# Shaping a minibinder for a cell wall beta-glucan synthesis protein

Our target was a cell wall beta-glucan synthesis protein from Eurotiales, or possibly one domain of it.

The target sequence: MKSFVFAALAITGTAQRIWIQAPVLDQQVIPGDDLVIEIQSEDSSTPYTDIAAAIGIQPWSRGSYDGELGEYLVYQGNWSIEGFAYPQGGLYTNVTVTVPSDVPLGPAVLSVAMFQVYSSENSPSLETASTNISVVSSS

The starting minibinder: SYTKEELKEMKKELIALLKEVPKYKDVSVEKFEELVDEMIDNPDLQPKLSSLRIVLKVILKIVNQ

The two are predicted to dock like this:
């Protein structure tokens, strides 16, 4: 019997990873309301800067966008680290966005893409993450 | 999915976008090409090409406004 298969990420010598700390998986969001998005990244001994990010929402009812962040871009602009995420570790940034008022109700994917540059060789990376959210009505 | 010709054109576009944004003037073009080639060569990474294009175009539009 196997309890869990910890995904052994065979990422050797790879760029910084990011993850979506908020919204949590299947978090309910309401069209027109504010949504706090927290992105965390690994604390790396190799210095880097976050240069830019884009965040989008794609309703499952509208199908997938291959490589796209989705039909509803909710953030686009500069990105920088705010601080450390204790006690789990990692670096964090919070942004508050507005859930588009016309997003269809139901399950959706929230996706982030972040362009980073490492200082030692000015080496770029694109880090991505996604999570599911549940778009619900205010009633 | 993209054809090989579409991927070649996307790579050319992405490099041009990088060079057009002053904020990215110090980014290593050689390392950027390696990043794009990795995405091209690995089908599971192909969605990242579109996301990279979006991020670069957003910054370019903001700078040009």
């Amino acid at each position: 019997m196997k309890s869990f298969v910890f995904a052994a990420l065979a990422i050797t010598g790879t760029a910084q990873r990011i993850w979506i700390q908020a919204p949590v998986l299947d978090q309910q969001v309401i069209p027109g309301d504010d949504l706090v998005i927290e992105i965390q990244s690994e604390d790396s001994s190799t210095p880097y800067t976050d240069i830019a990010a884009a965040i989008g929402i794609q309703p499952w009812s509208r199908g997938s966008y291959d490589g796209e962040l989705g039909e509803y871009l909710v953030y686009q602009g500069n990105w920088s680290i705010e601080g450390f995420a204790y006690p789990q570790g990692g670096l964090y940034t919070n942004v508050t966005v507005t859930v588009p008022s016309d997003v269809p109700l139901g399950p959706a994917v929230l996706s982030v893409a972040m362009f980073q540059v490492y200082s030692s060789e000015n080496s770029p990376s694109l880090e991505t993450a996604s999570t599911n959210i549940s778009v619900v009505s205010s009633s | 999915s993209y054809t090989k010709e579409e991927l070649k054109e996307m790579k050319k576009e992405l490099i041009a976008l990088l060079k057009e944004v002053p904020k990215y003037k110090d980014v290593s073009v050689e390392k950027f090409e390696e990043l794009v080639d990795e995405m091209i060569d690995n089908p599971d990474l192909q969605p990242k090409l579109s996301s990279l294009r979006i991020v670069l175009k957003v910054i370019l539009k903001i700078v040009n406004q």

Every structure and binding outcome here was computed, and none was checked by experiment.

## 1. L35F

Let's begin in the binder's second helix, where Leu35 rested against the target's Pro124 and Ser125. Now, when it came to L35F, predicted binding got worse, so the starting design remained our template, the best design so far.

The phenylalanine kept both partners and reached the target's Leu126 too. But the binder's Val27 and Lys31 lost packing contacts, and its Lys23 lost a hydrogen bond. The larger ring probably gained its reach at its neighbors' expense.

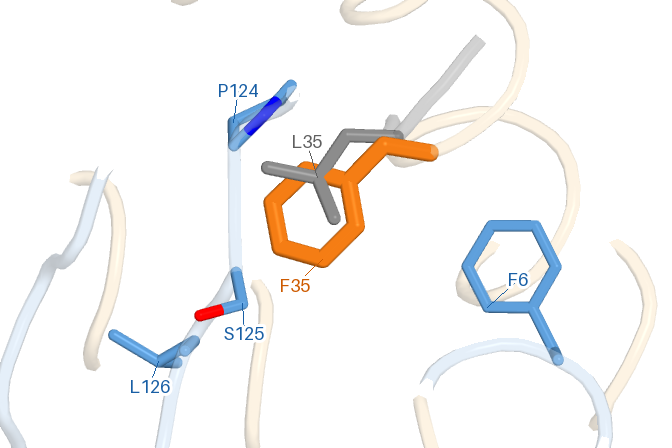
L35F beside the target's Pro124, Ser125 and Leu126, with the old side chain in gray, the new one in orange and target residues in blue. Here and below, any dashes link polar atoms that lie close in one sampled model; only those that persist from model to model count as bonds in the text.

## 2. M39V

One turn along that helix, the binder's Met39 leaned on the target's Leu126. For predicted binding, M39V was detrimental, and the template stood.

Valine made no lasting contact with the target. It is shorter than methionine, but it also branches right beside the backbone, which helices tolerate poorly. That awkward shape may have been the real cost.

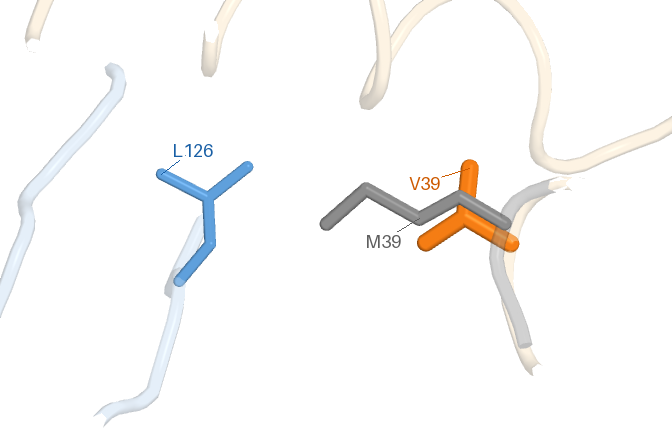
M39V and the target's Leu126.

## 3. Y2F + K48R

Here we had two swaps. The binder's Tyr2 only grazed the target's Asp66. Its Lys48, in the third helix, lay against the target's Leu126 and Thr128 and hydrogen-bonded to the Leu126 backbone. The predicted affinity of this variant, set against the template, came out even, and neither swap was kept.

Phe2 still just grazed Asp66, while Arg48 held on to Thr128 alone. That suggests the hydrogen bond was dispensable, although paired swaps can mask each other.

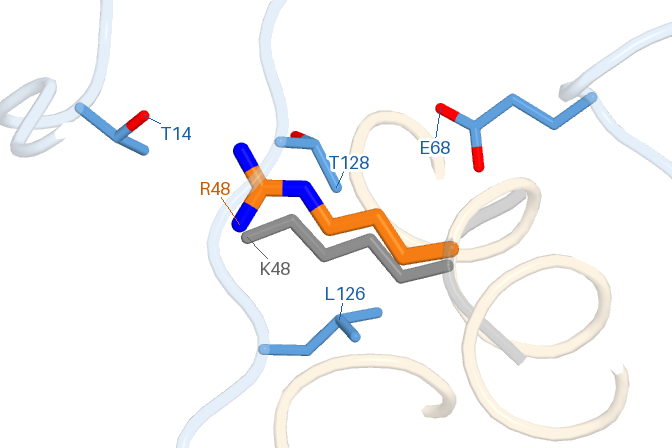
K48R near the target's Glu68, Leu126 and Thr128.

## 4. L18A

Over in the first helix, the binder's Leu18 brushed the target's Phe115. With L18A, modelled binding got better, and this variant became the template.

Alanine had no stable target contact, so look at what happened elsewhere. The binder's Ser51, Val58 and Ile59 picked up the target's Leu69, Gly77 and Ile51, respectively, while the binder's Lys23 gave up its hydrogen bond to the target's Asn78. Perhaps removing bulk let the third helix settle more closely.

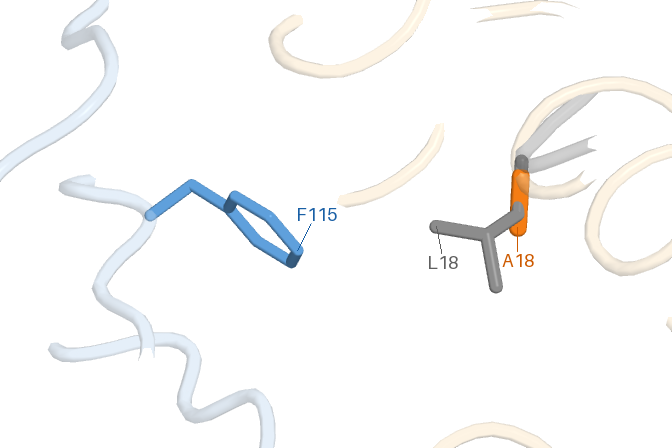
L18A and the target's Phe115.

## 5. P47K

The binder's Pro47, early in the third helix, sat against Gly67 in a target loop. For binding, P47K was predicted to be neutral, so proline stayed.

Lysine kept the Gly67 contact and formed a salt bridge with the target's Asp66. Why no benefit? Exposed charges are already well served by water, so pairing them may have earned very little.

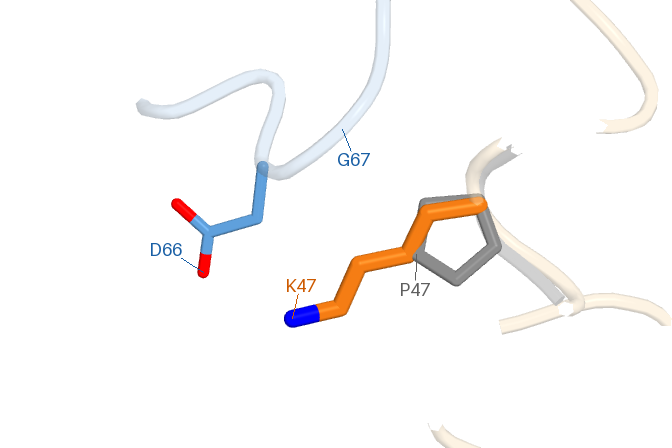
P47K beside the target's Asp66 and Gly67.

## 6. Y24I

Back in the first helix, the binder's Tyr24 lay against the target's Phe115. The computed affinity of the Y24I variant came out level with the template, which we retained.

Isoleucine touched Phe115 as well. Apparently a nonpolar side chain was enough here, with no special need for the ring or its hydroxyl.

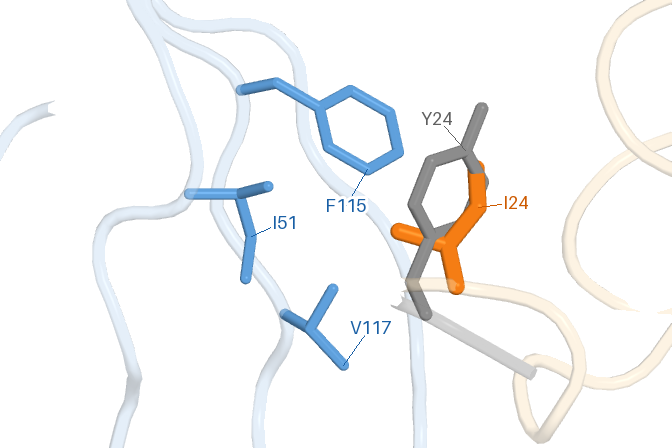
Y24I with the target's Ile51, Phe115 and Val117.

## 7. K25Y + D26P

Next came the loop after the binder's first helix. Lys25 had no regular partner on the target, and Asp26 used its backbone to hydrogen-bond to the target's Asn122. When it came to K25Y + D26P, predicted binding improved, and both swaps entered the template.

Tyr25 now lay on the target's Ile51, while Pro26 only skimmed Val117 and Asn122, without the hydrogen bond. Nearby, the binder's Tyr24 let go of the target's Phe115. The new ring may have covered nonpolar surface, and proline may have stiffened the loop, but we can't divide the credit between them.

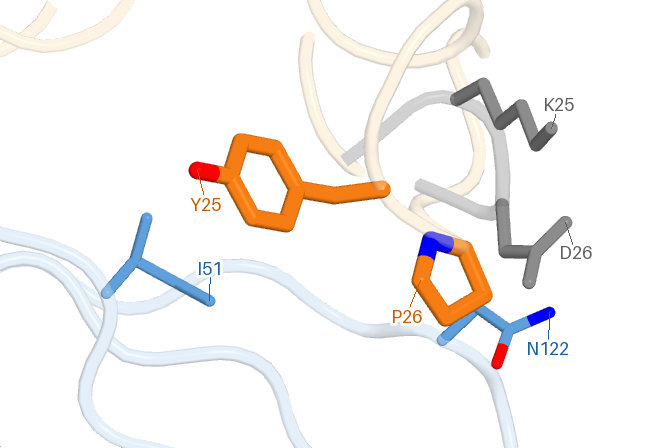
K25Y + D26P with the target's Ile51 and Asn122.

## 8. L52M

In the third helix, the binder's Leu52 nestled against the target's Phe115 and Leu126. For modelled binding, L52M was neutral, and we did not carry it forward.

Methionine reached the same partners, although the binder's Met39 slipped off Leu126. Another greasy side chain of similar size seems to have served this patch about equally well.

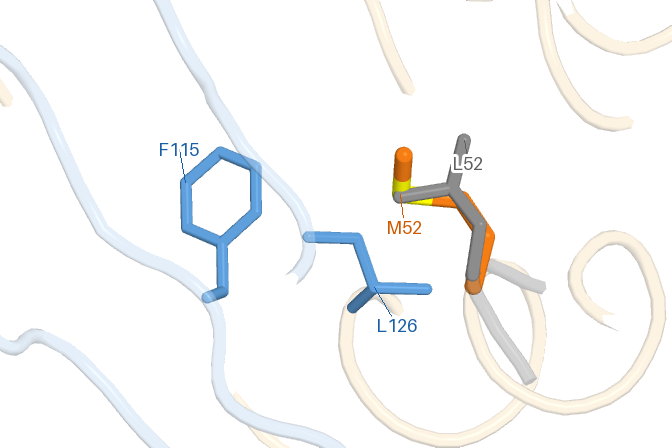
L52M against the target's Phe115 and Leu126.

## 9. S50K + R53K

On the same helix, the binder's Ser50 made only glancing contact with the target's Glu68, and its Arg53 had no settled partner. The expected affinity of S50K + R53K, set against the template, came out even, so the template was unchanged.

Lys50 lay along Glu68 and formed a salt bridge with it, while Lys53 stayed unengaged. As in step 5, a new charge pair on this acidic loop brought no evident gain, perhaps again because water competed for it.

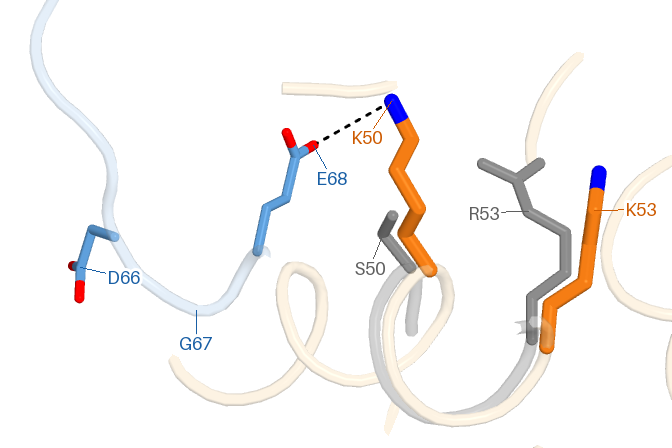
S50K + R53K near the target's Asp66, Gly67 and Glu68.

## 10. L52K

We returned to the binder's Leu52 and its contacts with the target's Phe115 and Leu126. Now, when it came to L52K, predicted binding got far worse, and leucine stayed.

The variant could not be placed on the target with any confidence, so we have no new contacts to read. Methionine had been tolerated, which points to charge as the likely problem. Lysine would have to shed water to sit among nonpolar side chains that offer nothing in return.

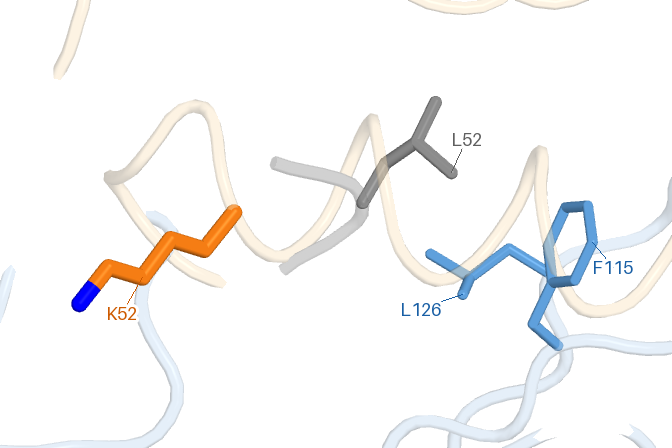
L52K, laid onto the template's pose, with the target's Phe115 and Leu126.

## 11. L45K + L52M

This step paired a swap at the binder's Leu45, which had no persistent target contact, with one at Leu52, still against the target's Phe115 and Leu126. For predicted binding, L45K + L52M was neutral, and neither was adopted.

Lys45 found no partner, and Met52 preserved leucine's contacts. Compare that with step 10: a lysine seemed acceptable when it stayed off the target's nonpolar patch.

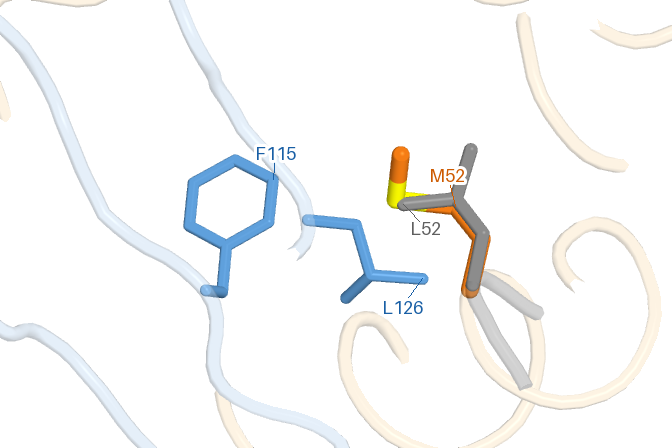
L52M beside the target's Phe115 and Leu126.

## 12. L35I

In this template, the binder's Leu35 rested on the target's Pro124. The modelled affinity of the L35I variant came out about the same, so leucine remained.

Isoleucine kept that contact, though the binder's Val55 lost touch with the target's Leu126. Taken with step 1, which used an earlier template, this suggests room for a leucine-sized side chain but little more.

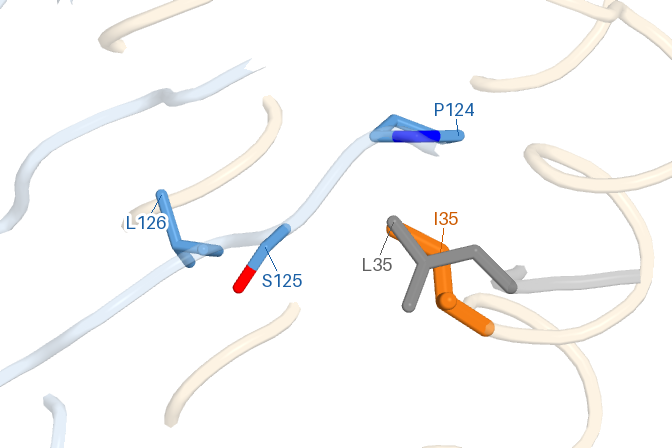
L35I with the target's Pro124, Ser125 and Leu126.

## 13. R53K

Here the binder's Arg53, with no regular target contact, was swapped on its own. With R53K, predicted binding stayed where it was, and so did the template.

Lysine kept the positive charge and likewise left the target alone. This also made it less likely that R53K had hidden a benefit from S50K in step 9.

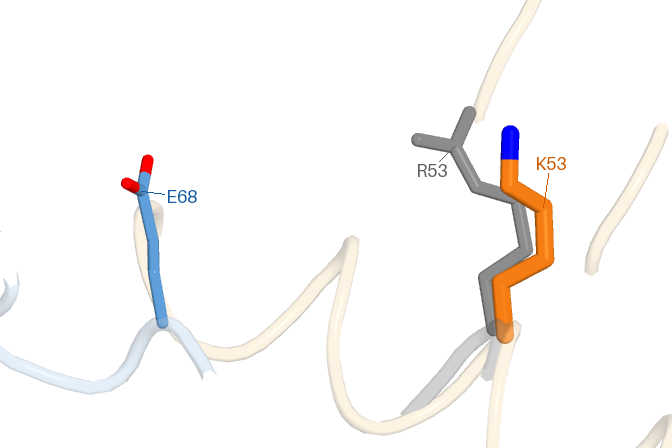
R53K and the target's Glu68.

## 14. V27P + K48H

The binder's loop residue Val27 touched the target's Val117 and Pro124, while its Lys48 now touched only Thr128. For computed binding, V27P + K48H was detrimental, and both swaps were dropped.

Each new residue kept the old partners. However, the binder's Ser28 lost its packing and its backbone-to-backbone hydrogen bond with the target's Asn122, and the binder's Lys31 lost packing against the target's Glu121. A second consecutive proline may have bent the loop out of register, though we can't rule out the histidine.

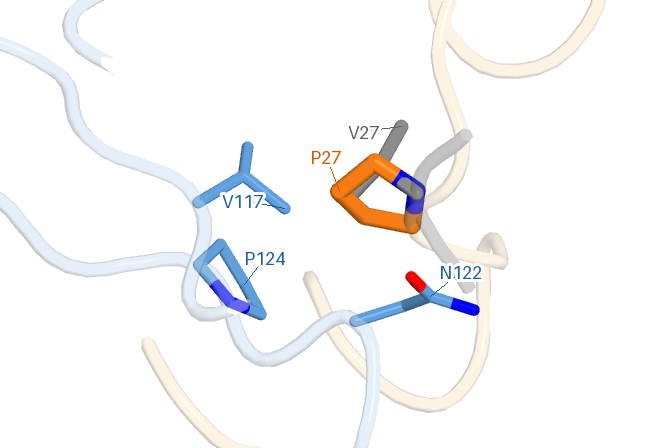
V27P with the target's Val117, Asn122 and Pro124.

## 15. L45K

The binder's Leu45, which made no lasting contact with the target, was now swapped alone. The predicted affinity of L45K, set against the template, came out even, and it was not kept.

Lysine stayed clear of the target too. The binder's Lys31 lost contact with the target's Pro124, apparently at little cost. This agreed with step 11, suggesting that position 45 had little say in binding.

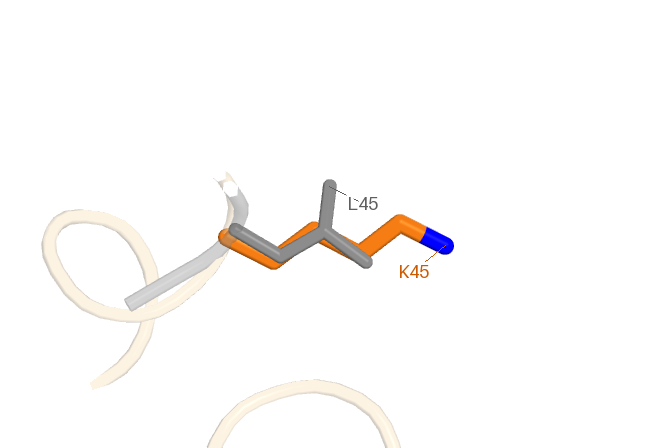
L45K on the binder, with no target residue near enough to draw.

## 16. P22K

Toward the end of the first helix, the binder's Pro22 had no consistent target partner. When it came to P22K, predicted binding got better, and the swap joined the template.

Lysine had no such partner either. Elsewhere, the binder's Leu35 regained the target's Ser125, while its Lys31 and Val55 lost the target's Pro124 and Leu126, respectively. Those shifts don't explain the result. Replacing proline restores a backbone hydrogen-bond donor, so a steadier helix is one possibility.

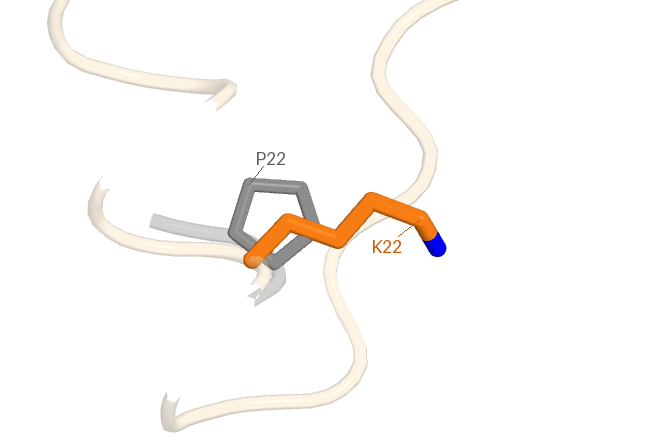
P22K on the binder, with no target residue close enough to show.

## 17. M39L

We came back to the binder's Met39, lying against the target's Leu126. For predicted binding, M39L was neutral, and methionine stayed.

Leucine lost the contact, just as valine had in step 2, yet without the penalty. So that loss alone probably didn't explain valine's result. Leucine's greater bulk or better fit to a helix might, though the templates also differed.

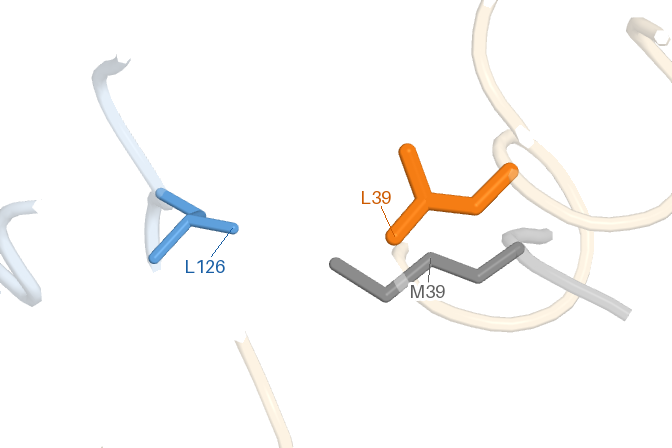
M39L and the target's Leu126.

## What this target wants from a binder

The best design came from step 16 and carried L18A + P22K + K25Y + D26P. Its predicted binding was far better than the starting design's, and its interface was modelled with confidence.

Its sequence: SYTKEELKEMKKELIALAKEVKKYYPVSVEKFEELVDEMIDNPDLQPKLSSLRIVLKVILKIVNQ

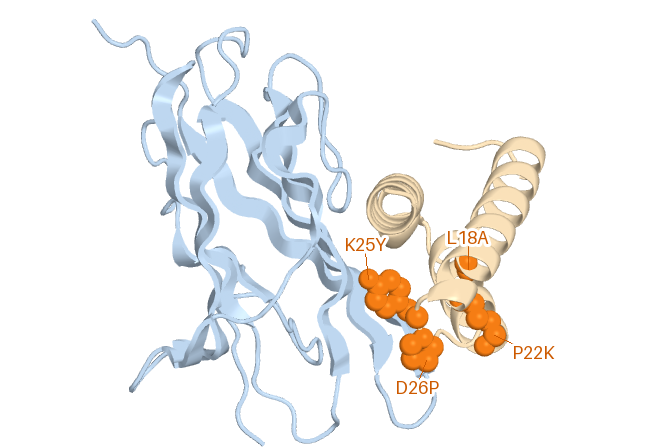
The whole final complex, with the target in pale blue, the binder in pale orange and side chains that differ from the start as orange spheres.

So what did the predictions favor? Above all, nonpolar cover for the target's strands. The binder's Phe32, Leu52, Leu56 and Ile59 gathered around the target's Phe115, and its Val55, Val58 and Ile62 extended along neighboring strands. Of these, only position 52 was tested, and it took leucine or methionine. Against the target's stretch from Pro124 to Leu126, leucine or isoleucine suited binder position 35, and methionine or leucine suited position 39.

At the edge, the predictions favored Tyr25 together with Pro26, placing a ring on the target's Ile51 while the binder's Ser28 kept its backbone bond to the target's Asn122. They also favored alanine at binder position 18 and lysine at 22, both seemingly acting indirectly.

Extra salt bridges to the target's Asp66 and Glu68 brought no clear predicted gain. The things to avoid were phenylalanine at binder position 35, valine at 39, the pairing of Pro27 with His48 and, most of all, lysine at 52, in the middle of the nonpolar patch.